Nanobody variants against a bacterial cyclophilin-like domain

The nanobody covered a patch of strands and loops on its target, a bacterial cyclophilin-like domain-containing protein. A loop bearing a proline and a tryptophan offered rings to pack against, while nearby glutamates and a threonine offered hydrogen bonds. All structures and binding changes here were computed from predicted interfaces, not measured.

Target sequence: MENVRIKLIVNGNEIFVRLDDNQASRDFLEMLPLTLTLEDFNNTEKIATLPNELSTKGLPSGYTPQVGDFSYYAPWGNISVFYKDFRYSNSLYKLGTIESGTEILGNLNNDFEVTIERAN

Starting nanobody: QVQLVESGGGLVQPGGSLRLSCAASGFTFSTNRMNWYRQVPGQGLEWVTSISPSGTTLYADSVKGRFTVSRDNPKSTVSLQMNSLKPEDTGVYYCMAVDTTRGIKFHWGQGTQVTVSS

This is the structural model for those sequences.
């Protein structure tokens, strides 16, 4: 699963994410395409709930996210797309990193629909 | 209409055990992730554990190995077995359901007091 990219399509903008090679990311890919509602959380991230859980087997449980991280928060069952740094969060799992377009997320001030697709 | 009611709190000595229960109604329990949070004196609200619809469990490092979460979908209940309790575990424990029917919504119970003290 090298060089796997997905794209988030929001308000006609495309945001590209390079996925890490792990089981949670593979499970996420198998769900695509998805249409979800992105909501702002804590003025640091956009979140959207997933229809099914991702396997976190073999992944470090928790980490300190950075701007551009694309992650899964298992306790709520959501993806988290960080546009600011945030504190250590238990049970937060990194799926990948935004390649471009992080600023677009920080400038959205309402809930909005996102379409997530494989980018190749 | 959604209601979560916690029970089983009380006073216990250090090293003791308690079993909390959360009874849910007014929503489709079997499809929702269930969480326990606690409000510890002098600290903010702290995530304790979660259990997915399929029974996958997660625990905060501070309780791992001592606490066990379980769910009974037919009875719409989630339980928290707390063993080897410490004074640091004192707080109000809240059951929370993650409702994803439209966006993400959180349903909270009223809480149950756990006091660990000699």
């Amino acid at each position: 699963m090298e060089n796997v990219r997905i794209k988030l399509i929001v308000n006609g903008n495309e945001i590209f994410v390079r996925l890490d090679d792990n089981q949670a990311s593979r499970d996420f890919l198998e769900m695509l395409p998805l249409t979800l509602t992105l909501e702002d959380f804590n003025n640091t991230e956009k979140i959207a709930t997933l229809p099914n859980e991702l396997s976190t087997k073999g992944l470090p449980s928790g980490y300190t996210p950075q701007v551009g991280d694309f992650s899964y928060y298992a306790p709520w069952g959501n993806i988290s797309v960080f546009y600011k740094d945030f504190r250590y969060s238990n049970s937060l799992y990194k799926l990948g990193t935004i390649e471009s377009g992080t600023e677009i997320l920080g400038n959205l001030n309402n809930d909005f629909e996102v379409t997530i697709e494989r980018a190749n | 209409q959604v209601q979560l009611v916690e029970s089983g709190g009380g006073l216990v000595q250090p090293g003791g055990s308690l079993r909390l229960s959360c009874a849910a109604s007014g929503f489709t329990f079997s499809t929702n992730r269930m969480n326990w949070y606690r409000q510890v004196p002098g600290q903010g609200l702290e995530w304790v554990t979660s259990i997915s619809p399929s029974g996958t469990t997660l625990y905060a490092d501070s309780v791992k190995g001592r606490f066990t979460v379980s769910r009974d979908n037919p009875k719409s209940t989630v339980s928290l077995q707390m063993n080897s309790l410490k004074p640091e575990d004192t707080g109000v424990y809240y059951c929370m359901a993650v409702d994803t029917t439209r966006g993400i919504k959180f349903h909270w119970g009223q809480g149950t007091q756990v006091t660990v003290s000699s």

Numbering runs sequentially along each chain and follows no antibody scheme. Swapped residues belong to the binder, and the residues they touch belong to the target. Each variant was made from the parent, the best design up to that point.

1. S52→A + Y59→D + I104→L. In CDR2, S52 hydrogen-bonded to target E53 and Y59 grazed N90. In CDR3, I104 packed against I47, T49 and W76, with its backbone bonded to E39. In silico, the swaps lowered affinity. A52 only brushed E53, D59 had no lasting contact, and L104 kept I47 and W76 but lost E39 and T49. The missing hydrogen bonds probably contributed.

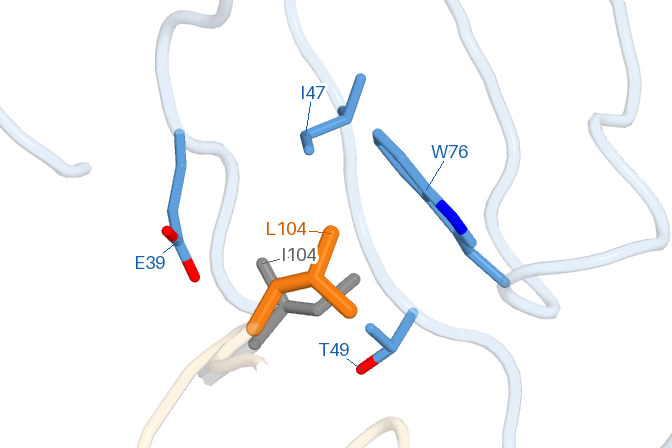
I104→L beside target E39, I47, T49 and W76, with the old side chain gray, the new one orange and target residues blue. Dashes in these pictures mark polar contacts in a single prediction; only those that persist from model to model count as bonds in the text.

2. R33→L + T100→N + F106→W. R33, in CDR1, hydrogen-bonded to target Y72 and the A74 backbone and lay against W76 and G77. In CDR3, T100 touched T49 and F106 touched W76. The computed verdict was a probable large loss in affinity. No reliable binding pose emerged. Leucine cannot replace arginine's hydrogen bonds, and a larger ring at 106 may have crowded W76.

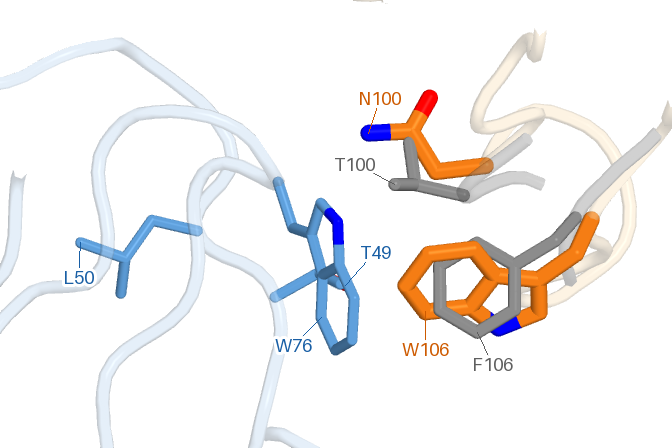
F106→W + T100→N on the parent's pose, with target T49, L50 and W76.

3. V98→Y + G103→N + I104→M. Within CDR3, V98 and I104 both leaned on target W76, while G103 skimmed E39 and T49. Introduced into the binder, these swaps severely compromised predicted affinity. The variant could not be placed with confidence, so crowding by the larger residues at 98 and 103 was only a guess.

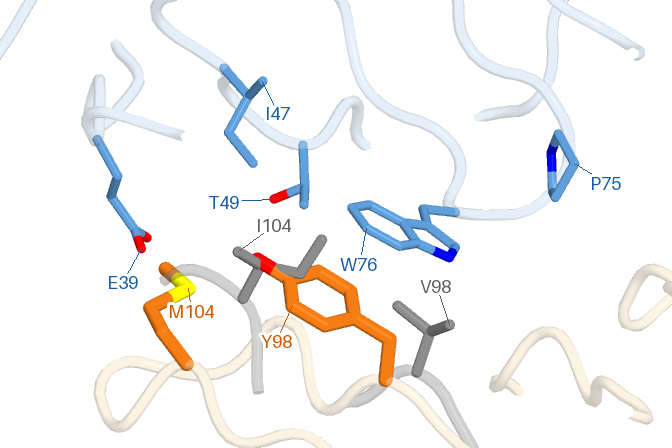
I104→M + V98→Y on the parent's pose, with target I47, T49, P75 and W76.

4. T56→I + I104→G + F106→M. Binder T56, in CDR2, hydrogen-bonded to target E53, and I104 and F106 rested against W76. In modelled binding, the parent held a large advantage. The variant's contacts were uncertain, but removing the side chain at 104 and the ring at 106 plausibly left W76 poorly covered.

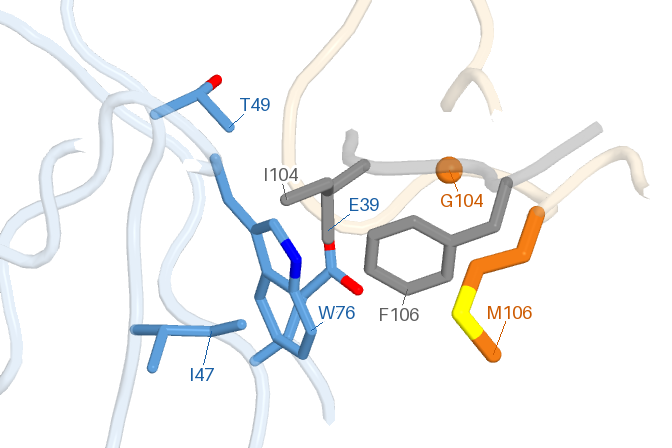
I104→G + F106→M on the parent's pose, with target I47, T49 and W76.

5. L58→I + T100→P + F106→N. L58, in CDR2, lay against target A74 and P75, while T100 met T49 and F106 met W76. By calculation, affinity fell sharply, and no dependable pose was found. A small polar amide was probably a poor substitute for phenylalanine beside tryptophan, and proline may have bent CDR3.

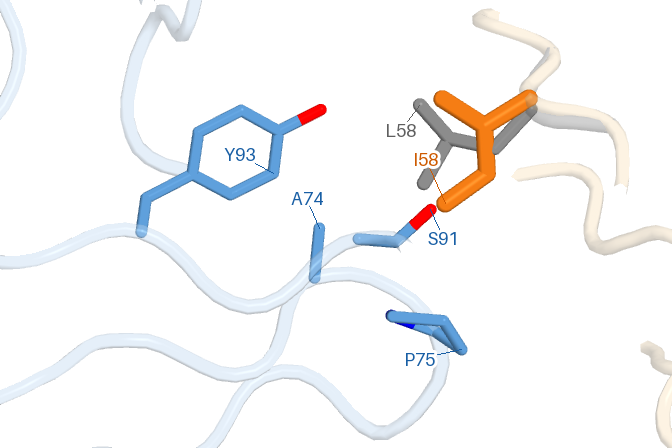
L58→I on the parent's pose, with target A74, P75, S91 and Y93.

6. R33→T + G103→L + I104→F. R33 bonded to target Y72 and A74, G103 lightly touched E39 and T49, and I104 covered I47, T49 and W76. The prediction read as a heavy loss in affinity, with the pose unresolved. Threonine may have been too short to reach the W76 loop, and the CDR3 replacements too bulky.

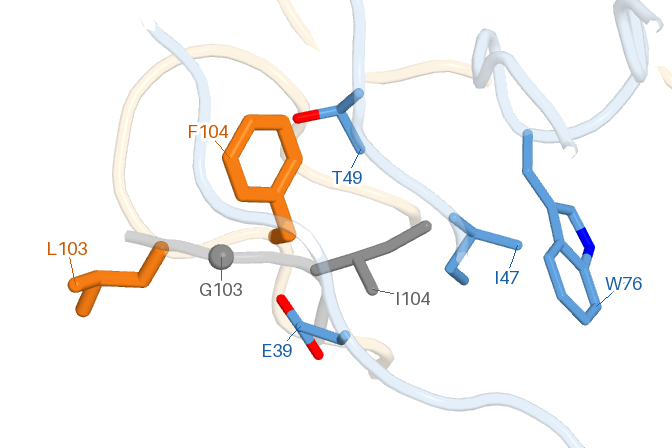
I104→F + G103→L on the parent's pose, with target E39, I47, T49 and W76.

7. S50→Q + S52→T. Of these CDR2 serines, S50 sat against target P75 and S52 hydrogen-bonded to E53. With the swaps in place, expected affinity was badly weakened, and there was no trustworthy pose. Both replacements remained polar but were larger, suggesting limited room at one or both sites.

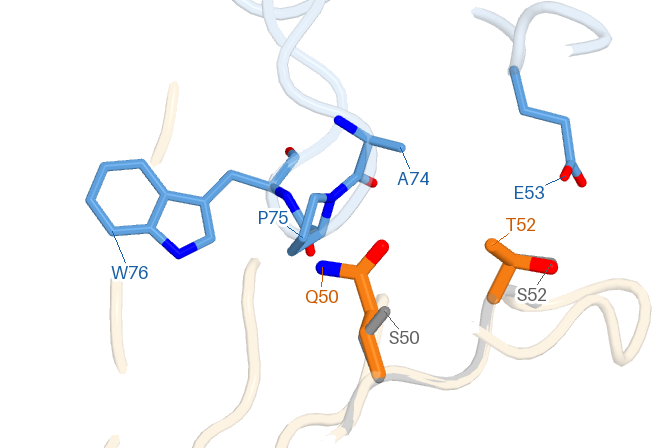
S50→Q + S52→T on the parent's pose, with target E53, A74, P75 and W76.

8. S50→R + L58→W + I104→K. S50 and L58 both contacted target P75, and I104 lay across I47, T49 and W76. Between variant and parent, predicted binding strongly favored the parent. No clear arrangement emerged. Long charged side chains and a bulky tryptophan probably fitted these largely nonpolar sites poorly.

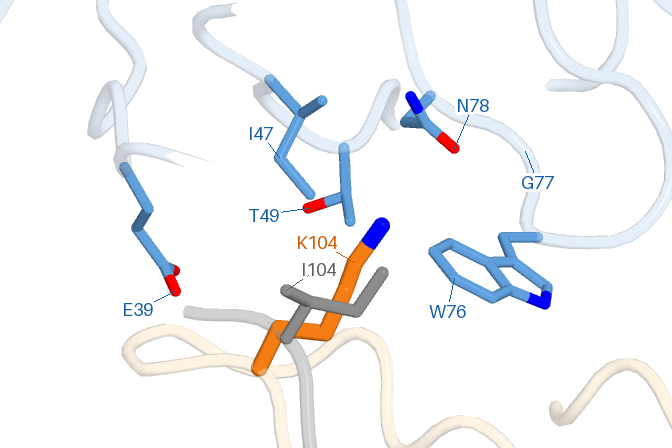
I104→K on the parent's pose, with target E39, I47, T49 and W76.

9. R33→L + V98→L + T100→L. R33 bonded to target Y72 and A74 and shared W76 with V98, while T100 touched T49. In silico, the leucines greatly reduced affinity. The pose was undetermined, but nonpolar character alone seemed insufficient around W76, where shape may have mattered more.

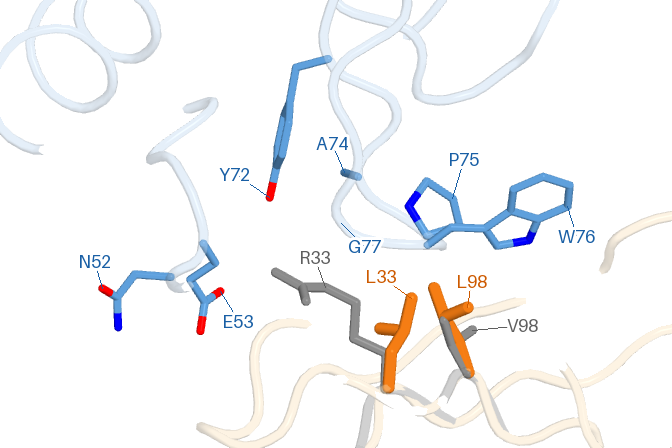
R33→L + V98→L on the parent's pose, with target Y72, A74, P75 and W76.

10. R33→F + G103→A + I104→T. R33 hydrogen-bonded to target Y72 and A74, G103 grazed E39 and T49, and I104 packed against I47, T49 and W76. The computed verdict was a probable gain in affinity, and this variant became the parent. F33 gave up arginine's bonds but lay against E53, P75, W76 and G77. A103 brushed E39, while T104 kept the backbone bond to E39 and added a hydrogen bond to T49. Target E53 gained a bond from the binder's S54 backbone and lost that from binder T56. A flat ring on the loop and a hydroxyl by the strands may both have helped.

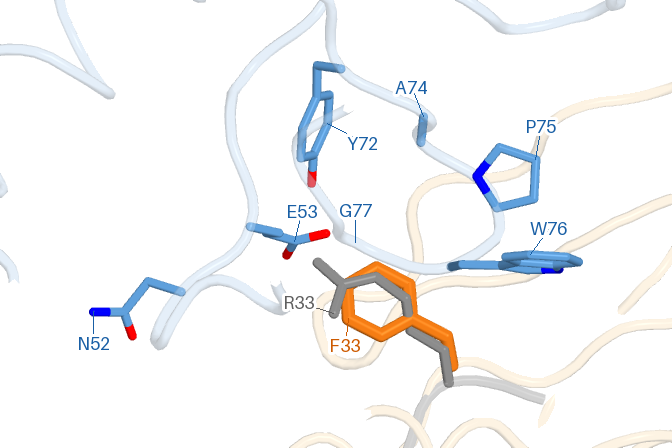
R33→F with target E53, Y72, A74, P75, W76 and G77.

11. N35→P + S54→I + T100→Y. N35, in CDR1, hydrogen-bonded to the target's P75 backbone, S54 in CDR2 held E53 through backbone and side chain, and T100 touched T49. Once introduced, the swaps left modelled affinity much poorer. P35 packed against W76, I54 against E53, and Y100 against T49 and L50. Binder S50, T56 and T104 gained hydrogen bonds, while framework W47 lost target N90. The new contacts apparently could not replace the bonds from 35 and 54.

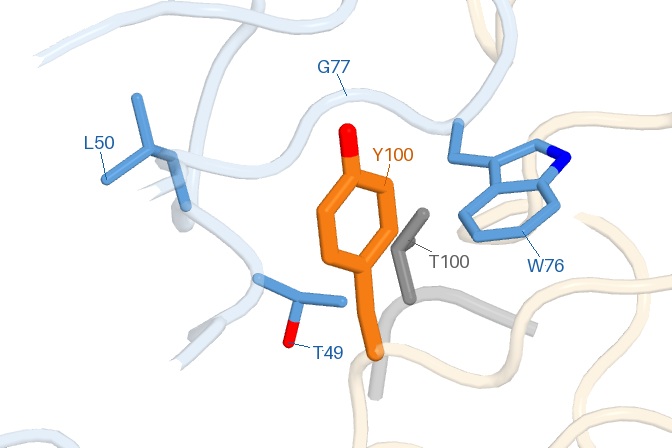
T100→Y with target T49, L50, W76 and G77.

12. S54→V + V98→N. S54 hydrogen-bonded to target E53, and V98 rested on W76. The parent came out far ahead in predicted binding, and the variant had no credible pose. Either swap could have been a mismatch, since one removed a hydroxyl beside a carboxylate and the other put an amide at a nonpolar contact.

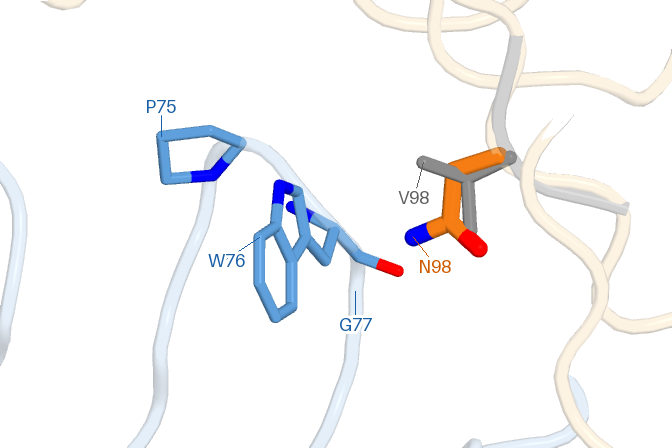
V98→N on the parent's pose, with target P75, W76 and G77.

13. F33→L + N35→L + A103→F. F33 spanned target E53, P75, W76 and G77, N35 bonded to the P75 backbone, and A103 skimmed E39. Calculated affinity dropped steeply, and the pose shifted. L33 kept only W76, L35 scarcely reached the loop, and F103 contacted E39, I47, T49 and W76. The framework found target Y73 and S91 but lost N90, while binder S50 and S52 lost P75 and E53, respectively. A weaker CDR1 grip and extra bulk at 103 may have displaced the binder.

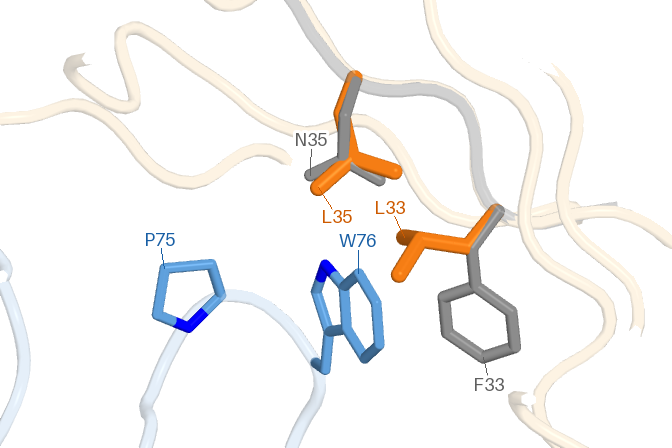
F33→L + N35→L with target P75 and W76, the parent laid onto the variant's pose.

14. F33→Y + V98→P + R102→K. F33 lay against target E53 and the W76 loop, V98 touched W76, and R102 in CDR3 had no stable partner. The prediction pointed to a gain in affinity, making this the parent. Y33 packed against W76 and G77, P98 retained W76, and K102 formed salt bridges with E39 and D111. The A103 backbone and T104 side chain also bonded to E39, A103 reached I47, and T100 left T49. Proline may have set CDR3 in a shape suited to these acidic residues, though no swap was tested alone.

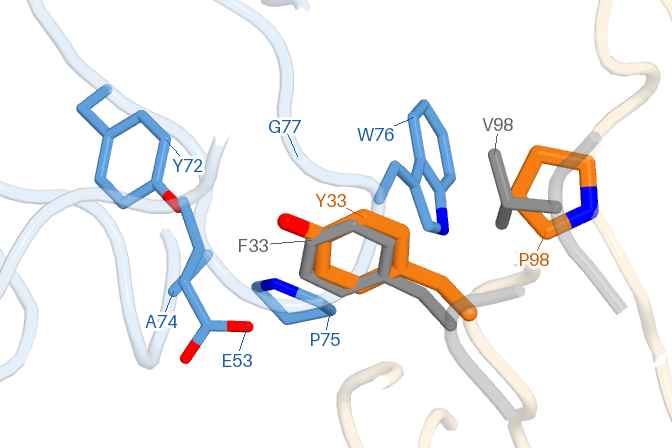
F33→Y + V98→P with target E53, P75, W76 and G77.

15. S50→A + T100→K. S50 sat against target P75, and T100 no longer had a persistent contact. Introduced into the binder, the pair improved predicted affinity and was carried forward. A50 still met P75, Y33 now reached it too, and L58 added S91. Alanine plausibly suited the nonpolar proline ring. K100 found no steady partner, so contacts did not explain any contribution it made.

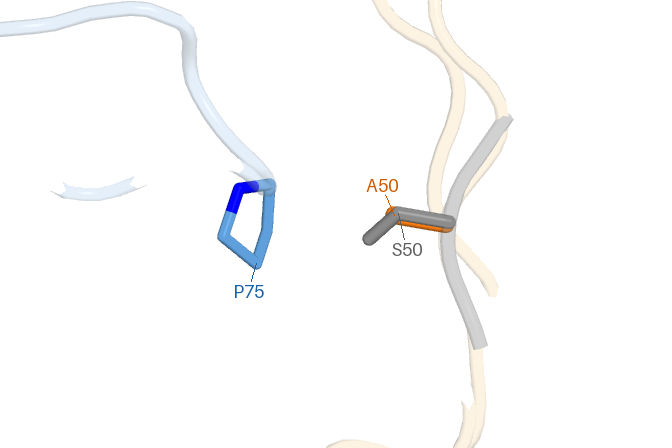
S50→A with target P75.

16. P53→N + S54→Y + M96→I. In CDR2, P53 packed against target E53 and S54 hydrogen-bonded to it, while M96 in CDR3 touched W76. Modelled binding gave the parent a wide advantage. The variant's placement was unreliable. Losing proline's rigidity and serine's compact hydroxyl may have disrupted the turn around E53.

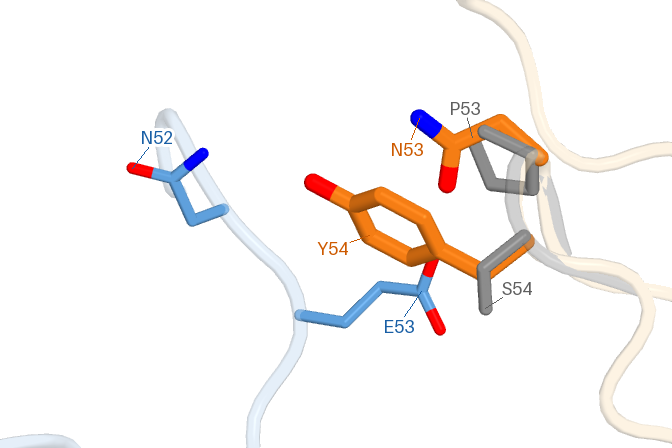
S54→Y + P53→N on the parent's pose, with target N52 and E53.

17. A50→G + L58→Y + P98→L. A50 touched target P75, L58 covered A74, P75 and S91, and P98 met W76. In silico, the swaps cut affinity substantially. G50 lost steady contact, and Y58 left P75 while adding target Y93 and a hydrogen bond to target T56. L98 kept W76, but the K102 salt bridges and the A103 bond to E39 disappeared. Reduced cover of P75 and a rearranged CDR3 were both plausible causes.

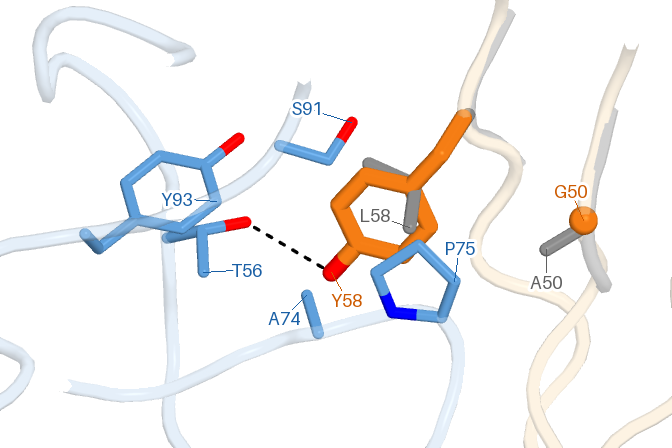
L58→Y + A50→G with target T56, A74, P75, S91 and Y93.

18. P98→T + A103→G. P98 rested on target W76, and A103 touched I47 and bonded to E39 through its backbone. The computed verdict was a probable large loss in affinity. T98 kept W76, but G103 only grazed T37, E39 and T49. K102 lost its salt bridges, and the T104 side chain switched from E39 to T49. Both swaps allow more backbone freedom, which probably loosened CDR3.

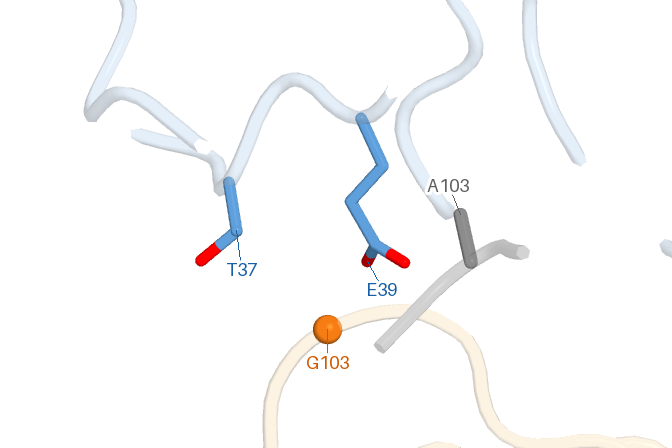
A103→G with target T37 and E39, the parent laid onto the variant's pose.

The best design overall was variant 15, predicted to bind far better than the start, with a confidently modelled interface. It carried R33→Y + S50→A + V98→P + T100→K + R102→K + G103→A + I104→T.

Final nanobody: QVQLVESGGGLVQPGGSLRLSCAASGFTFSTNYMNWYRQVPGQGLEWVTAISPSGTTLYADSVKGRFTVSRDNPKSTVSLQMNSLKPEDTGVYYCMAPDKTKATKFHWGQGTQVTVSS

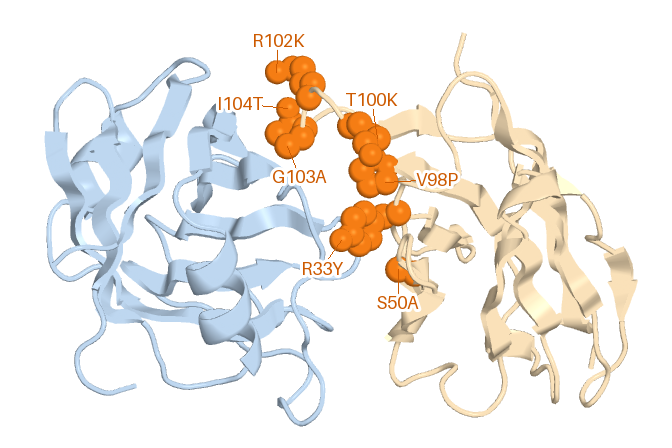
The whole final complex, with the target pale blue, the binder pale orange and side chains that differ from the start as orange spheres.

Because swaps always came in groups, preferences at single positions remained inferences. The predictions favored a binder that enclosed target P75 and W76, using an aromatic ring at 33, a small alanine at 50, proline at 98, and nonpolar packing from W47, L58, M96 and F106. Binder N35 and framework Y37 added hydrogen bonds to the same loop.

The target's acidic residues called for polar partners. Small hydroxyl side chains at binder 52 and 54, flanking P53, held target E53. In CDR3, lysine at 102 paired with target E39 and D111, while alanine at 103 and threonine at 104 bonded to E39 and packed against I47.

The predictions disfavored combinations that put leucine or threonine at 33, added bulk at 50, 58 or 98, placed a large residue at 103, removed the hydrogen-bonding groups at 35, 52 or 54, replaced F106, or made CDR3 more flexible.